Interviewer: The target is bacterial ribosome-binding factor A: MIERNKRVAELIAHEISLVLEFKINDDRLKNVTIIRAEISKDLRYCKIFFSVIVIKNGNIYDSKDINYSDYAEKEVKKAMSGFKSSKNFIKKEVFSKVLLRLIPDLSFEYDPGIEQSSRILKIINDNNKIINDNN

The starting minibinder is: NKEAEAALRILEQLVNLLAQFVREGDIGLVGEVLFLILNVYKIIRKASPALRPSADELLNRADRDSKGFYEEDKGENDDLDFHFRVMESIVARQ

Predicted complex (target, then binder):
């Protein structure tokens, strides 16, 4: 039962990712990536976790980078507004393909995702720093 | 567009790292870099129709380079499986 709910949440997150990729052109959601979803035991509520990534000056940053925290916070606020505007469209598109007896209510929550990407960001930014310094 | 071209360069760097981490067998780093690839790919795809074919080529390369790794580790890492399935679905719909 717990594993089945986890699989349902993953299917919902997967379909939301495709809707964002192919069916939504809202600029407020362009920097958003879905990380995961968690669904309640009764399948009535599904929380969707997302992150935002910022590319600036040839480098890639997340919201926990102190040098870009204000910009990333702005992107998170735009994302929440975009999700609020698109929620009903997202539900329609997702649940036409993920067939459930009861359609859960969706909520969207920012997750900084910093530990998932911080090692890679360091590698990329260090490489770019070396290139820029040699010029 | 300078920002979209910078994003494309970052995408290429990430795809190169994916291939490296797959060869090294580092499951955690493969999952992390794949997440970033999907994020940066979407940024380019939405921001620059002109660079979309180049971004698609890089995503296709990432899919090819990681295919054997996914088959060997299938079902052992839920986060990795999720990101592979998203990439696979995007590539299939190109």
């Amino acid at each position: 039962m717990i594993e089945r709910n986890k699989r349902v949440a993953e299917l919902i997150a997967h379909e939301i990712s495709l809707v964002l990729e192919f069916k939504i052109n809202d600029d407020r959601l362009k920097n958003v990536t879905i990380i995961r979803a968690e669904i309640s035991k009764d399948l009535r509520y599904c929380k969707i976790f997302f992150s935002v990534i910022v590319i600036k000056n040839g480098n890639i940053y997340d919201s926990k980078d102190i040098n870009y925290s204000d910009y990333a916070e702005k992107e998170v606020k735009k994302a929440m507004s975009g999700f609020k505007s698109s929620k009903n469209f997202i539900k329609k598109e997702v649940f036409s393909k993920v067939l459930l007896r009861l359609i859960p209510d969706l909520s969207f929550e920012y997750d900084p995702g910093i530990e998932q990407s911080s090692r890679i960001l360091k590698i990329i930014n260090d490489n770019n720093k070396i290139i820029n310094d040699n010029n | 567009n300078k920002e979209a071209e910078a994003a494309l360069r970052i995408l290429e760097q990430l795809v190169n790292l994916l291939a490296q981490f797959v060869r090294e067998g580092d499951i955690g780093l493969v999952g992390e870099v794949l997440f970033l690839i999907l994020n940066v790919y979407k940024i380019i795809r939405k921001a620059s129709p002109a660079l979309r074919p180049s971004a698609d080529e890089l995503l296709n390369r990432a899919d090819r380079d990681s295919k054997g790794f996914y088959e060997e580790d299938k079902g052992e890492n839920d986060d990795l499986d999720f990101h592979f399935r998203v990439m696979e679905s995007i590539v299939a719909r190109q």

Designer: Every structure and outcome here is a computed prediction, not a laboratory measurement.

Interviewer: With the starting binder as our reference, does binding rise after Val33→Ala?

Designer: Yes, it is predicted to rise. Val33, on the binder's second helix, rests against target Ile120, which alanine only grazes. The smaller side chain may let the helix settle more comfortably, although contacts elsewhere with target Asn31 and Lys6 loosen. This mutant becomes the reference.

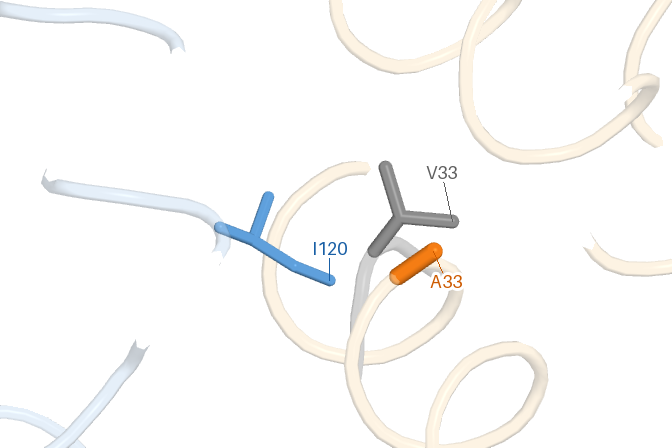
Val33→Ala beside target Ile120, with the old side chain gray, the new one orange and the target blue. Each close-up shows one of several predicted models, with close polar atoms joined by dashes; the text follows the consensus of the predictions, so the two can differ.

Interviewer: Should Phe82→His be avoided?

Designer: Yes, predicted binding drops. On the binder's fourth helix, Phe82 lies against target Ala13, His14, Ile34 and Ile35. Histidine hydrogen-bonds to the Ile34 backbone but loses His14, suggesting that a polar bond cannot replace the larger, nonpolar ring's fit.

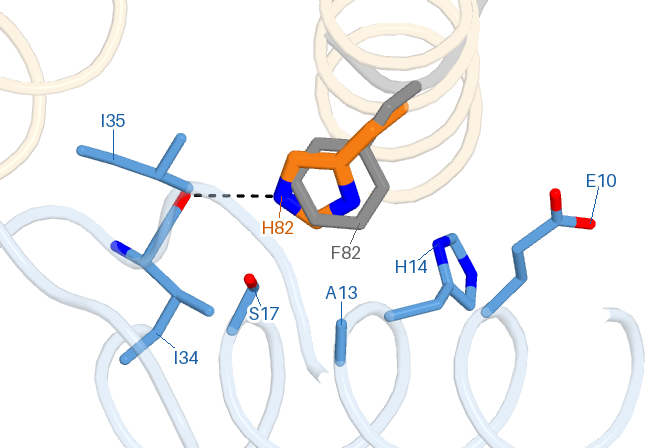
Phe82→His among target Ala13, His14, Ile34 and Ile35.

Interviewer: How would Ile90→Trp change the interaction?

Designer: It would weaken it greatly, the prediction says. Both side chains reach target Glu21 and Phe22 from the fourth helix. With tryptophan, though, binder Tyr41 loses target Glu21, and binder Lys42 loses hydrogen bonds to the backbone of target Leu29 and Lys30. The bulky ring probably displaces these neighbours, outweighing new contacts elsewhere with target Leu18 and Ile35.

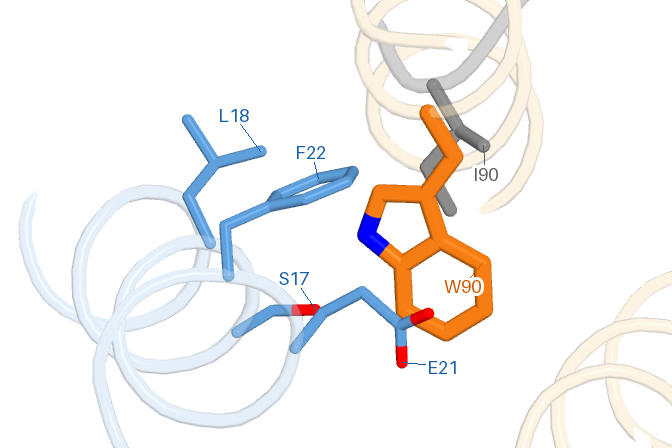
Ile90→Trp beside target Glu21 and Phe22.

Interviewer: Does Glu3→Trp disrupt association with the target?

Designer: Yes, modelled association suffers. Glu3, early in the binder's first helix, only brushes target Ile55 and Lys56. Tryptophan adds a hydrogen bond to the Ile55 backbone, so the contacts don't explain the decline.

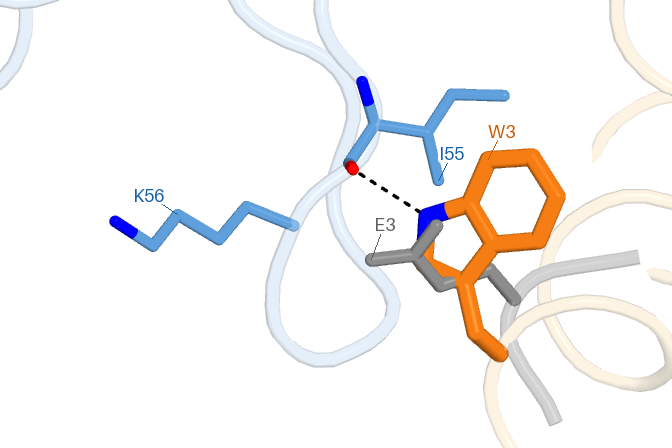
Glu3→Trp near target Ile55 and Lys56.

Interviewer: Is the Ile90→Val mutant an improvement over the reference?

Designer: No, it's predicted to be on par. Valine, also branched and hydrophobic, still meets target Glu21 and Phe22, so isoleucine's extra carbon seems dispensable. The reference keeps Ile90.

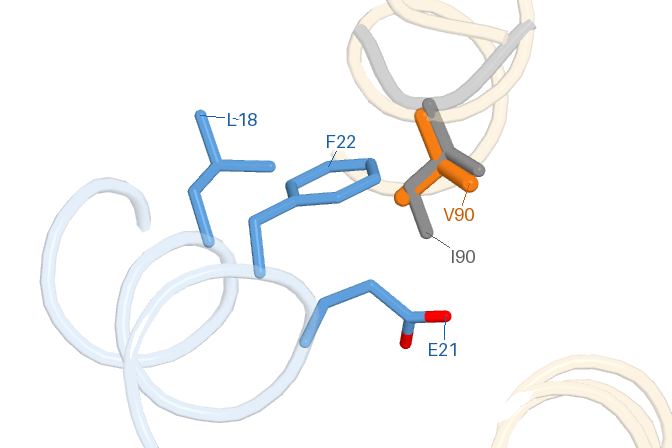
Ile90→Val with target Leu18, Glu21 and Phe22.

Interviewer: Does binding rise after Phe82→Val?

Designer: No, predicted binding falls sharply. Valine touches target Glu10, Ala13 and His14 but no longer reaches Ile34 and Ile35. Phenylalanine apparently bridges the target's helix and strand, and a new hydrogen bond from binder His83 to the backbone of target Ile34 doesn't compensate.

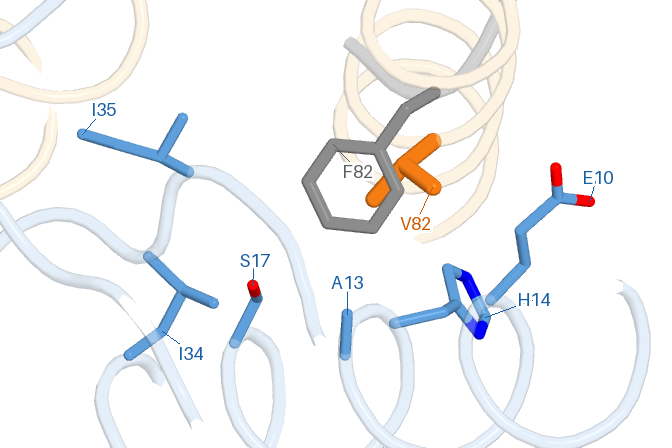
Phe82→Val among target Glu10, Ala13, His14, Ile34 and Ile35.

Interviewer: Should Arg93→Val be avoided?

Designer: Not necessarily; it's computed to be neutral. Arg93, at the end of the binder's fourth helix, leans on target Phe22 near the similarly positive Lys97. Valine keeps the Phe22 contact and removes the charge, with no evident benefit.

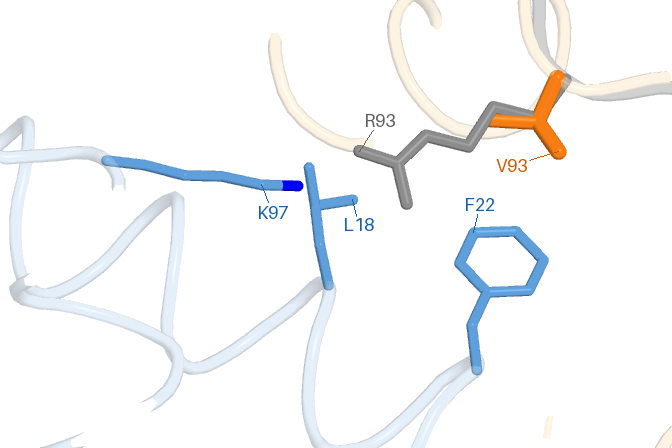
Arg93→Val near target Phe22 and Lys97.

Interviewer: What would Asp78→Met do to the interaction?

Designer: It is expected to weaken it. Asp78, on the binder's fourth helix, forms a salt bridge with target Lys6 while lying near the negative Glu10. Methionine merely skims Glu10. Losing the bridge probably costs more than relieving the repulsion gains.

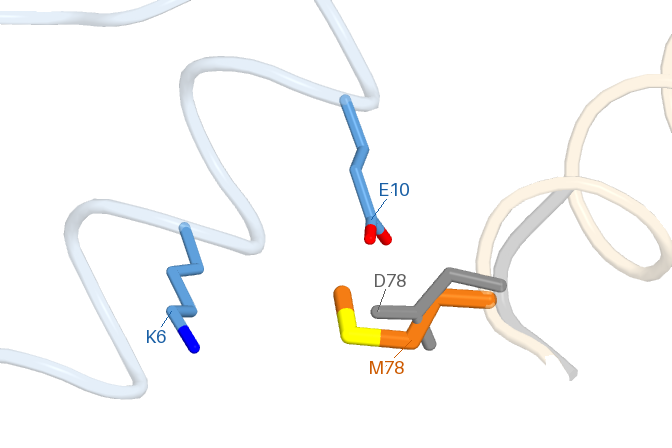
Asp78→Met beside target Lys6 and Glu10.

Interviewer: Does Asn39→Ala disrupt association?

Designer: No, predicted association strengthens. Asn39, on the binder's second helix, hydrogen-bonds to target Thr33 and touches Ile53. Alanine keeps only Ile53. A small nonpolar group may fit these strands better than an amide, which is costly to withdraw from water. The change joins Val33→Ala in the reference.

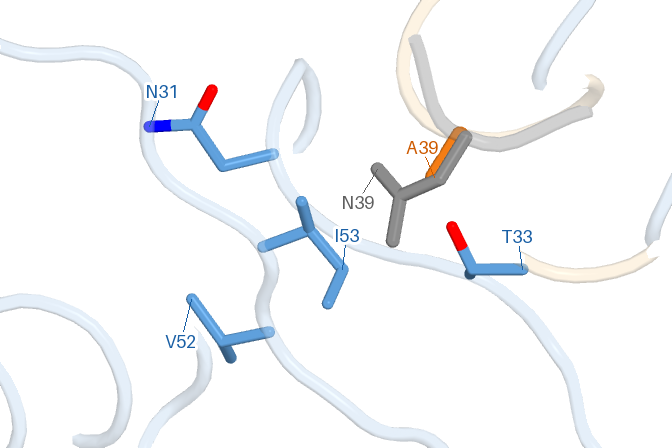
Asn39→Ala beside target Thr33 and Ile53.

Interviewer: Does Asp63→His improve on this new reference?

Designer: No, the predictions are about level. Neither side chain at this third-helix position makes lasting contact with the target, which probably explains why.

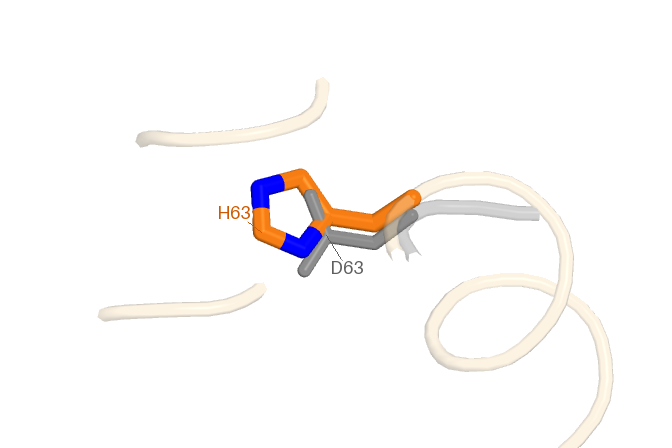
Asp63→His, with no target residue close enough to show.

Interviewer: Does binding increase with Arg9→Phe?

Designer: No, predicted binding stays flat. On the binder's first helix, arginine's hydrogen bond to target Asn128 gives way to packing against Asn128 and Ile131, while binder Gln13 gains a hydrogen bond to target Asn127. The trade appears even.

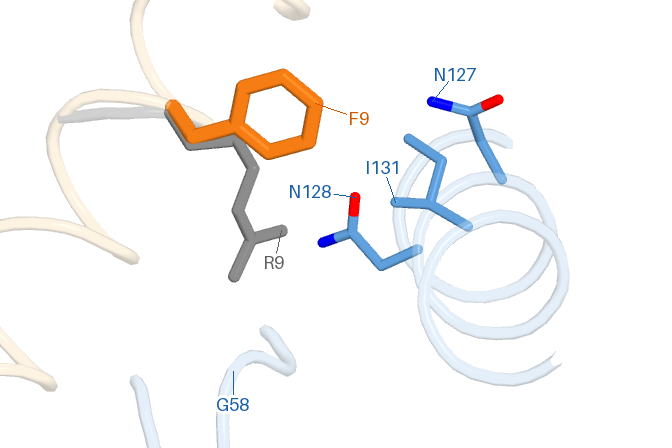
Arg9→Phe near target Asn127, Asn128 and Ile131.

Interviewer: Is Glu32→Asn a change to avoid?

Designer: Not necessarily; its modelled effect is neutral. Glu32, on the binder's second helix, lies against target Ile120. Asparagine instead meets target Ile114 and hydrogen-bonds to Gln116, seemingly a comparable arrangement.

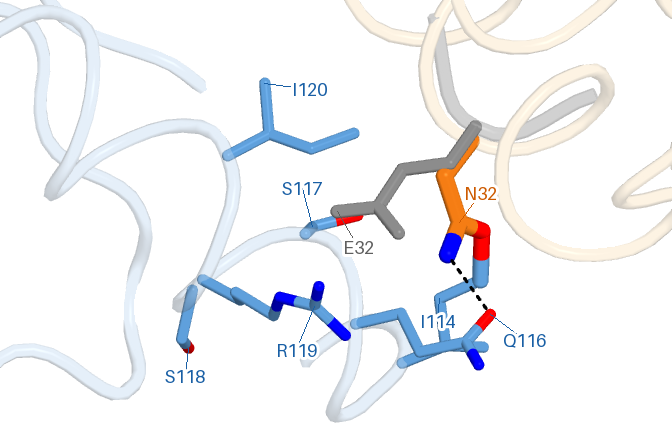
Glu32→Asn with target Ile114, Gln116 and Ile120.

Interviewer: How would Arg93→Glu affect the interaction?

Designer: By prediction, it likely wouldn't change it. Glutamate retains the contact with target Phe22 and removes the like-charge pairing with Lys97, but forms no salt bridge. Charge seems to matter little here.

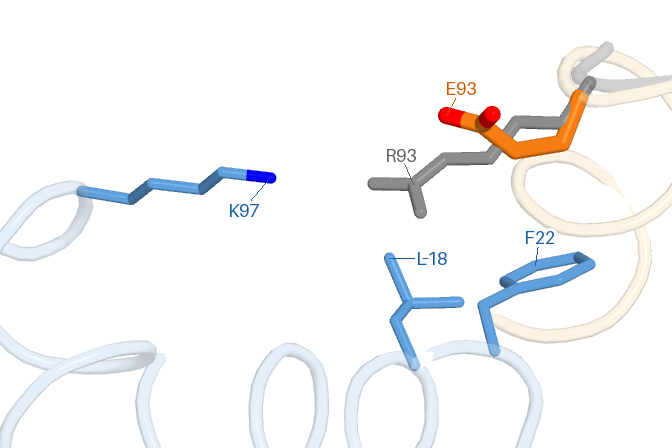
Arg93→Glu near target Phe22 and Lys97.

Interviewer: Does Ala6→Ser disturb association?

Designer: No, computed association is essentially unaffected. Ala6, on the binder's first helix, lightly touches target Ile55 and Gly58, and serine brushes only Gly58. The added hydroxyl is probably too peripheral to matter.

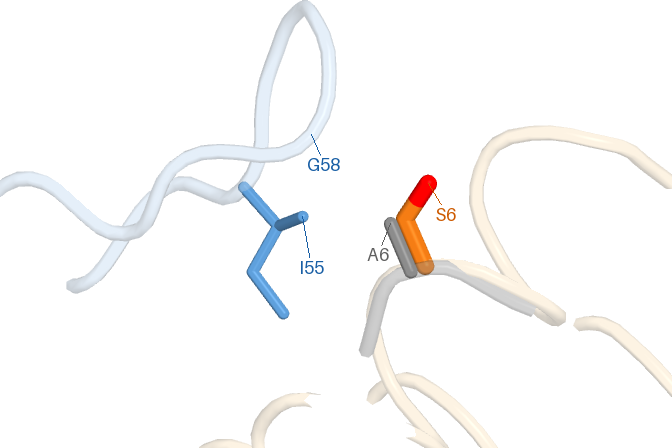
Ala6→Ser near target Ile55 and Gly58.

Interviewer: Is the Lys42→Val mutant an improvement?

Designer: No, it's a predicted step backward. From the binder's second helix, Lys42 stretches past target Glu21 to hydrogen-bond with the backbone of Leu29, Lys30 and Val32. Valine has neither the reach nor the amino group, and binder Tyr41 also loses target Glu21. The missing bonds are the likely cause.

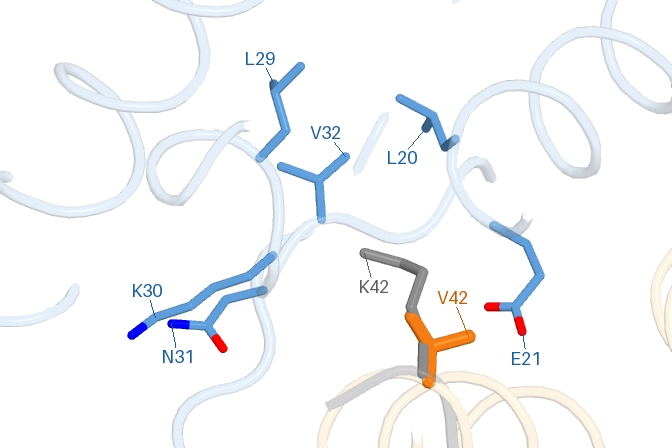
Lys42→Val with target Glu21, Leu29, Lys30 and Val32.

Interviewer: Does binding rise after Ser89→Asn?

Designer: No, it is predicted to fall. Ser89, on the binder's fourth helix, hydrogen-bonds to target His14 and touches Leu18. Asparagine keeps both and also presses against His14. Crowding is possible, but the contacts give no clear explanation.

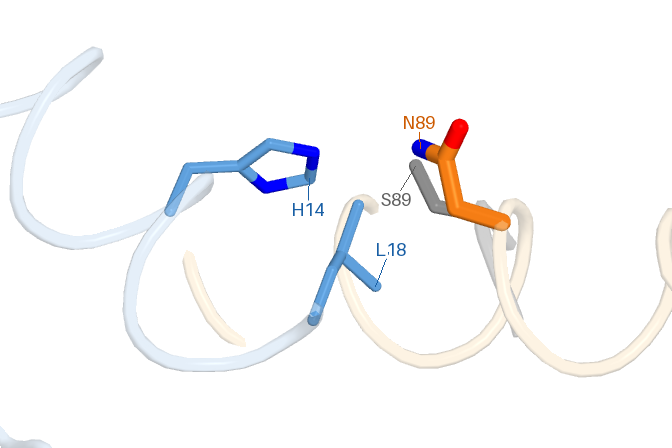
Ser89→Asn beside target His14 and Leu18.

Interviewer: Should Ile90→Val be avoided now that the reference carries Ala39?

Designer: Not necessarily; the prediction is again neutral. Valine holds on to target Glu21 and Phe22. Elsewhere, binder Arg85 gains a salt bridge with target Glu10, while binder Glu32 loses target Ile120. The reference still keeps isoleucine.

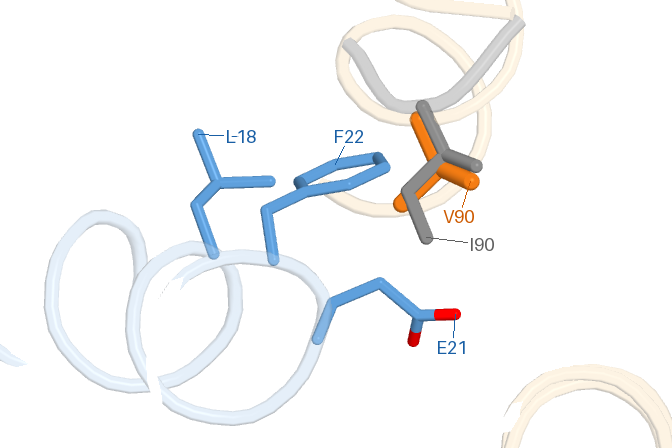
Ile90→Val beside target Leu18, Glu21 and Phe22.

Interviewer: How would Glu3→Val change the interaction?

Designer: It is expected to make little difference. Valine gives up glutamate's glancing contacts with target Ile55, Lys56 and Asn57, and binder Ile10 loses target Asn59. Glutamate thus seems dispensable, suggesting that the earlier decline here is due to tryptophan itself.

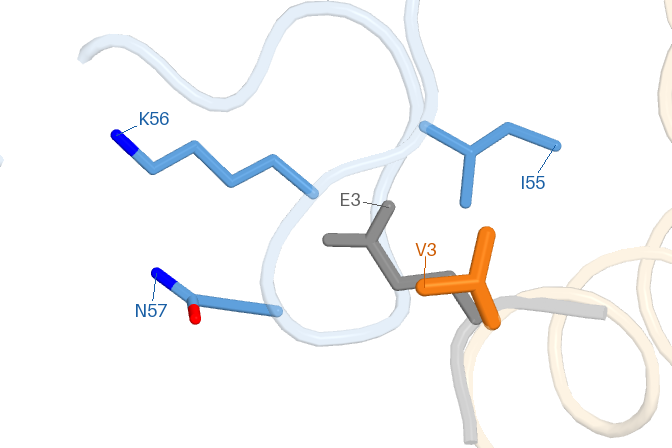
Glu3→Val near target Ile55, Lys56 and Asn57.

Interviewer: Does Arg93→Trp disrupt association?

Designer: No, predicted association holds steady. Tryptophan rests against target Phe22, as arginine, valine and glutamate do, so this position appears tolerant of both size and charge.

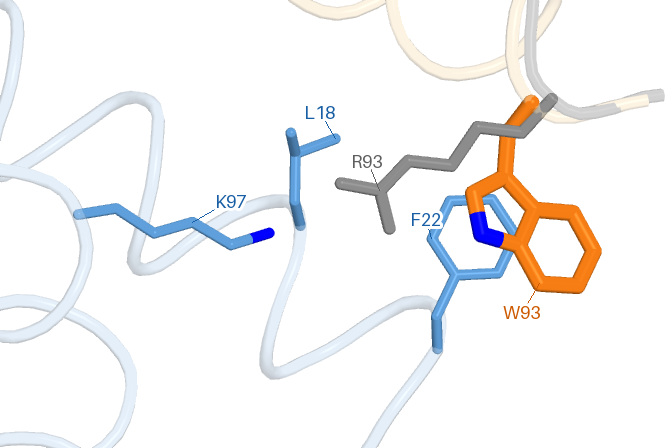
Arg93→Trp near target Phe22 and Lys97.

Interviewer: Which design is best overall?

Designer: The one carrying Val33→Ala + Asn39→Ala, predicted to bind far better than the start, with a confidently modelled interface: NKEAEAALRILEQLVNLLAQFVREGDIGLVGEALFLILAVYKIIRKASPALRPSADELLNRADRDSKGFYEEDKGENDDLDFHFRVMESIVARQ

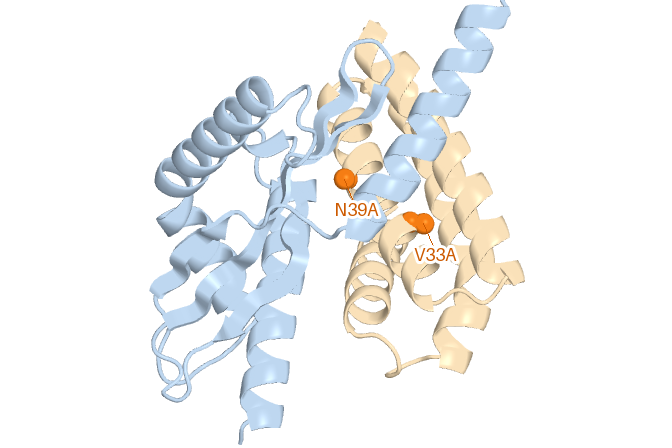
The final complex, with the target pale blue, the binder pale orange and the side chains from Val33→Ala + Asn39→Ala as orange spheres.

Interviewer: What does this target want from a binder?

Designer: The predictions favor a hydrophobic face, with binder Ile10, Leu14, Leu17, Phe21, Leu29, Phe35, Leu36, Val40 and Ile43 covering target Ile53, Ile55 and the helix around Ile120 and Ile124. That rests on modelled contacts alone, as do the hydrogen bonds from binder Arg45 and Lys46 to the backbone around target Glu21.

Among the mutants, the predictions favor small alanines at binder positions 33 and 39, lysine at 42 to reach the target backbone, and aspartate at 78 to pair with target Lys6. They also favor phenylalanine at 82 to span helix and strand, serine at 89 beside target His14, and a modest branched side chain, isoleucine or valine, at 90.

Binder positions 6, 9, 32, 63 and 93 tolerate the changes tried. The predictions argue against tryptophan at 3 or 90, a smaller or more polar replacement for Phe82, asparagine at 89, and nonpolar replacements for Lys42 or Asp78.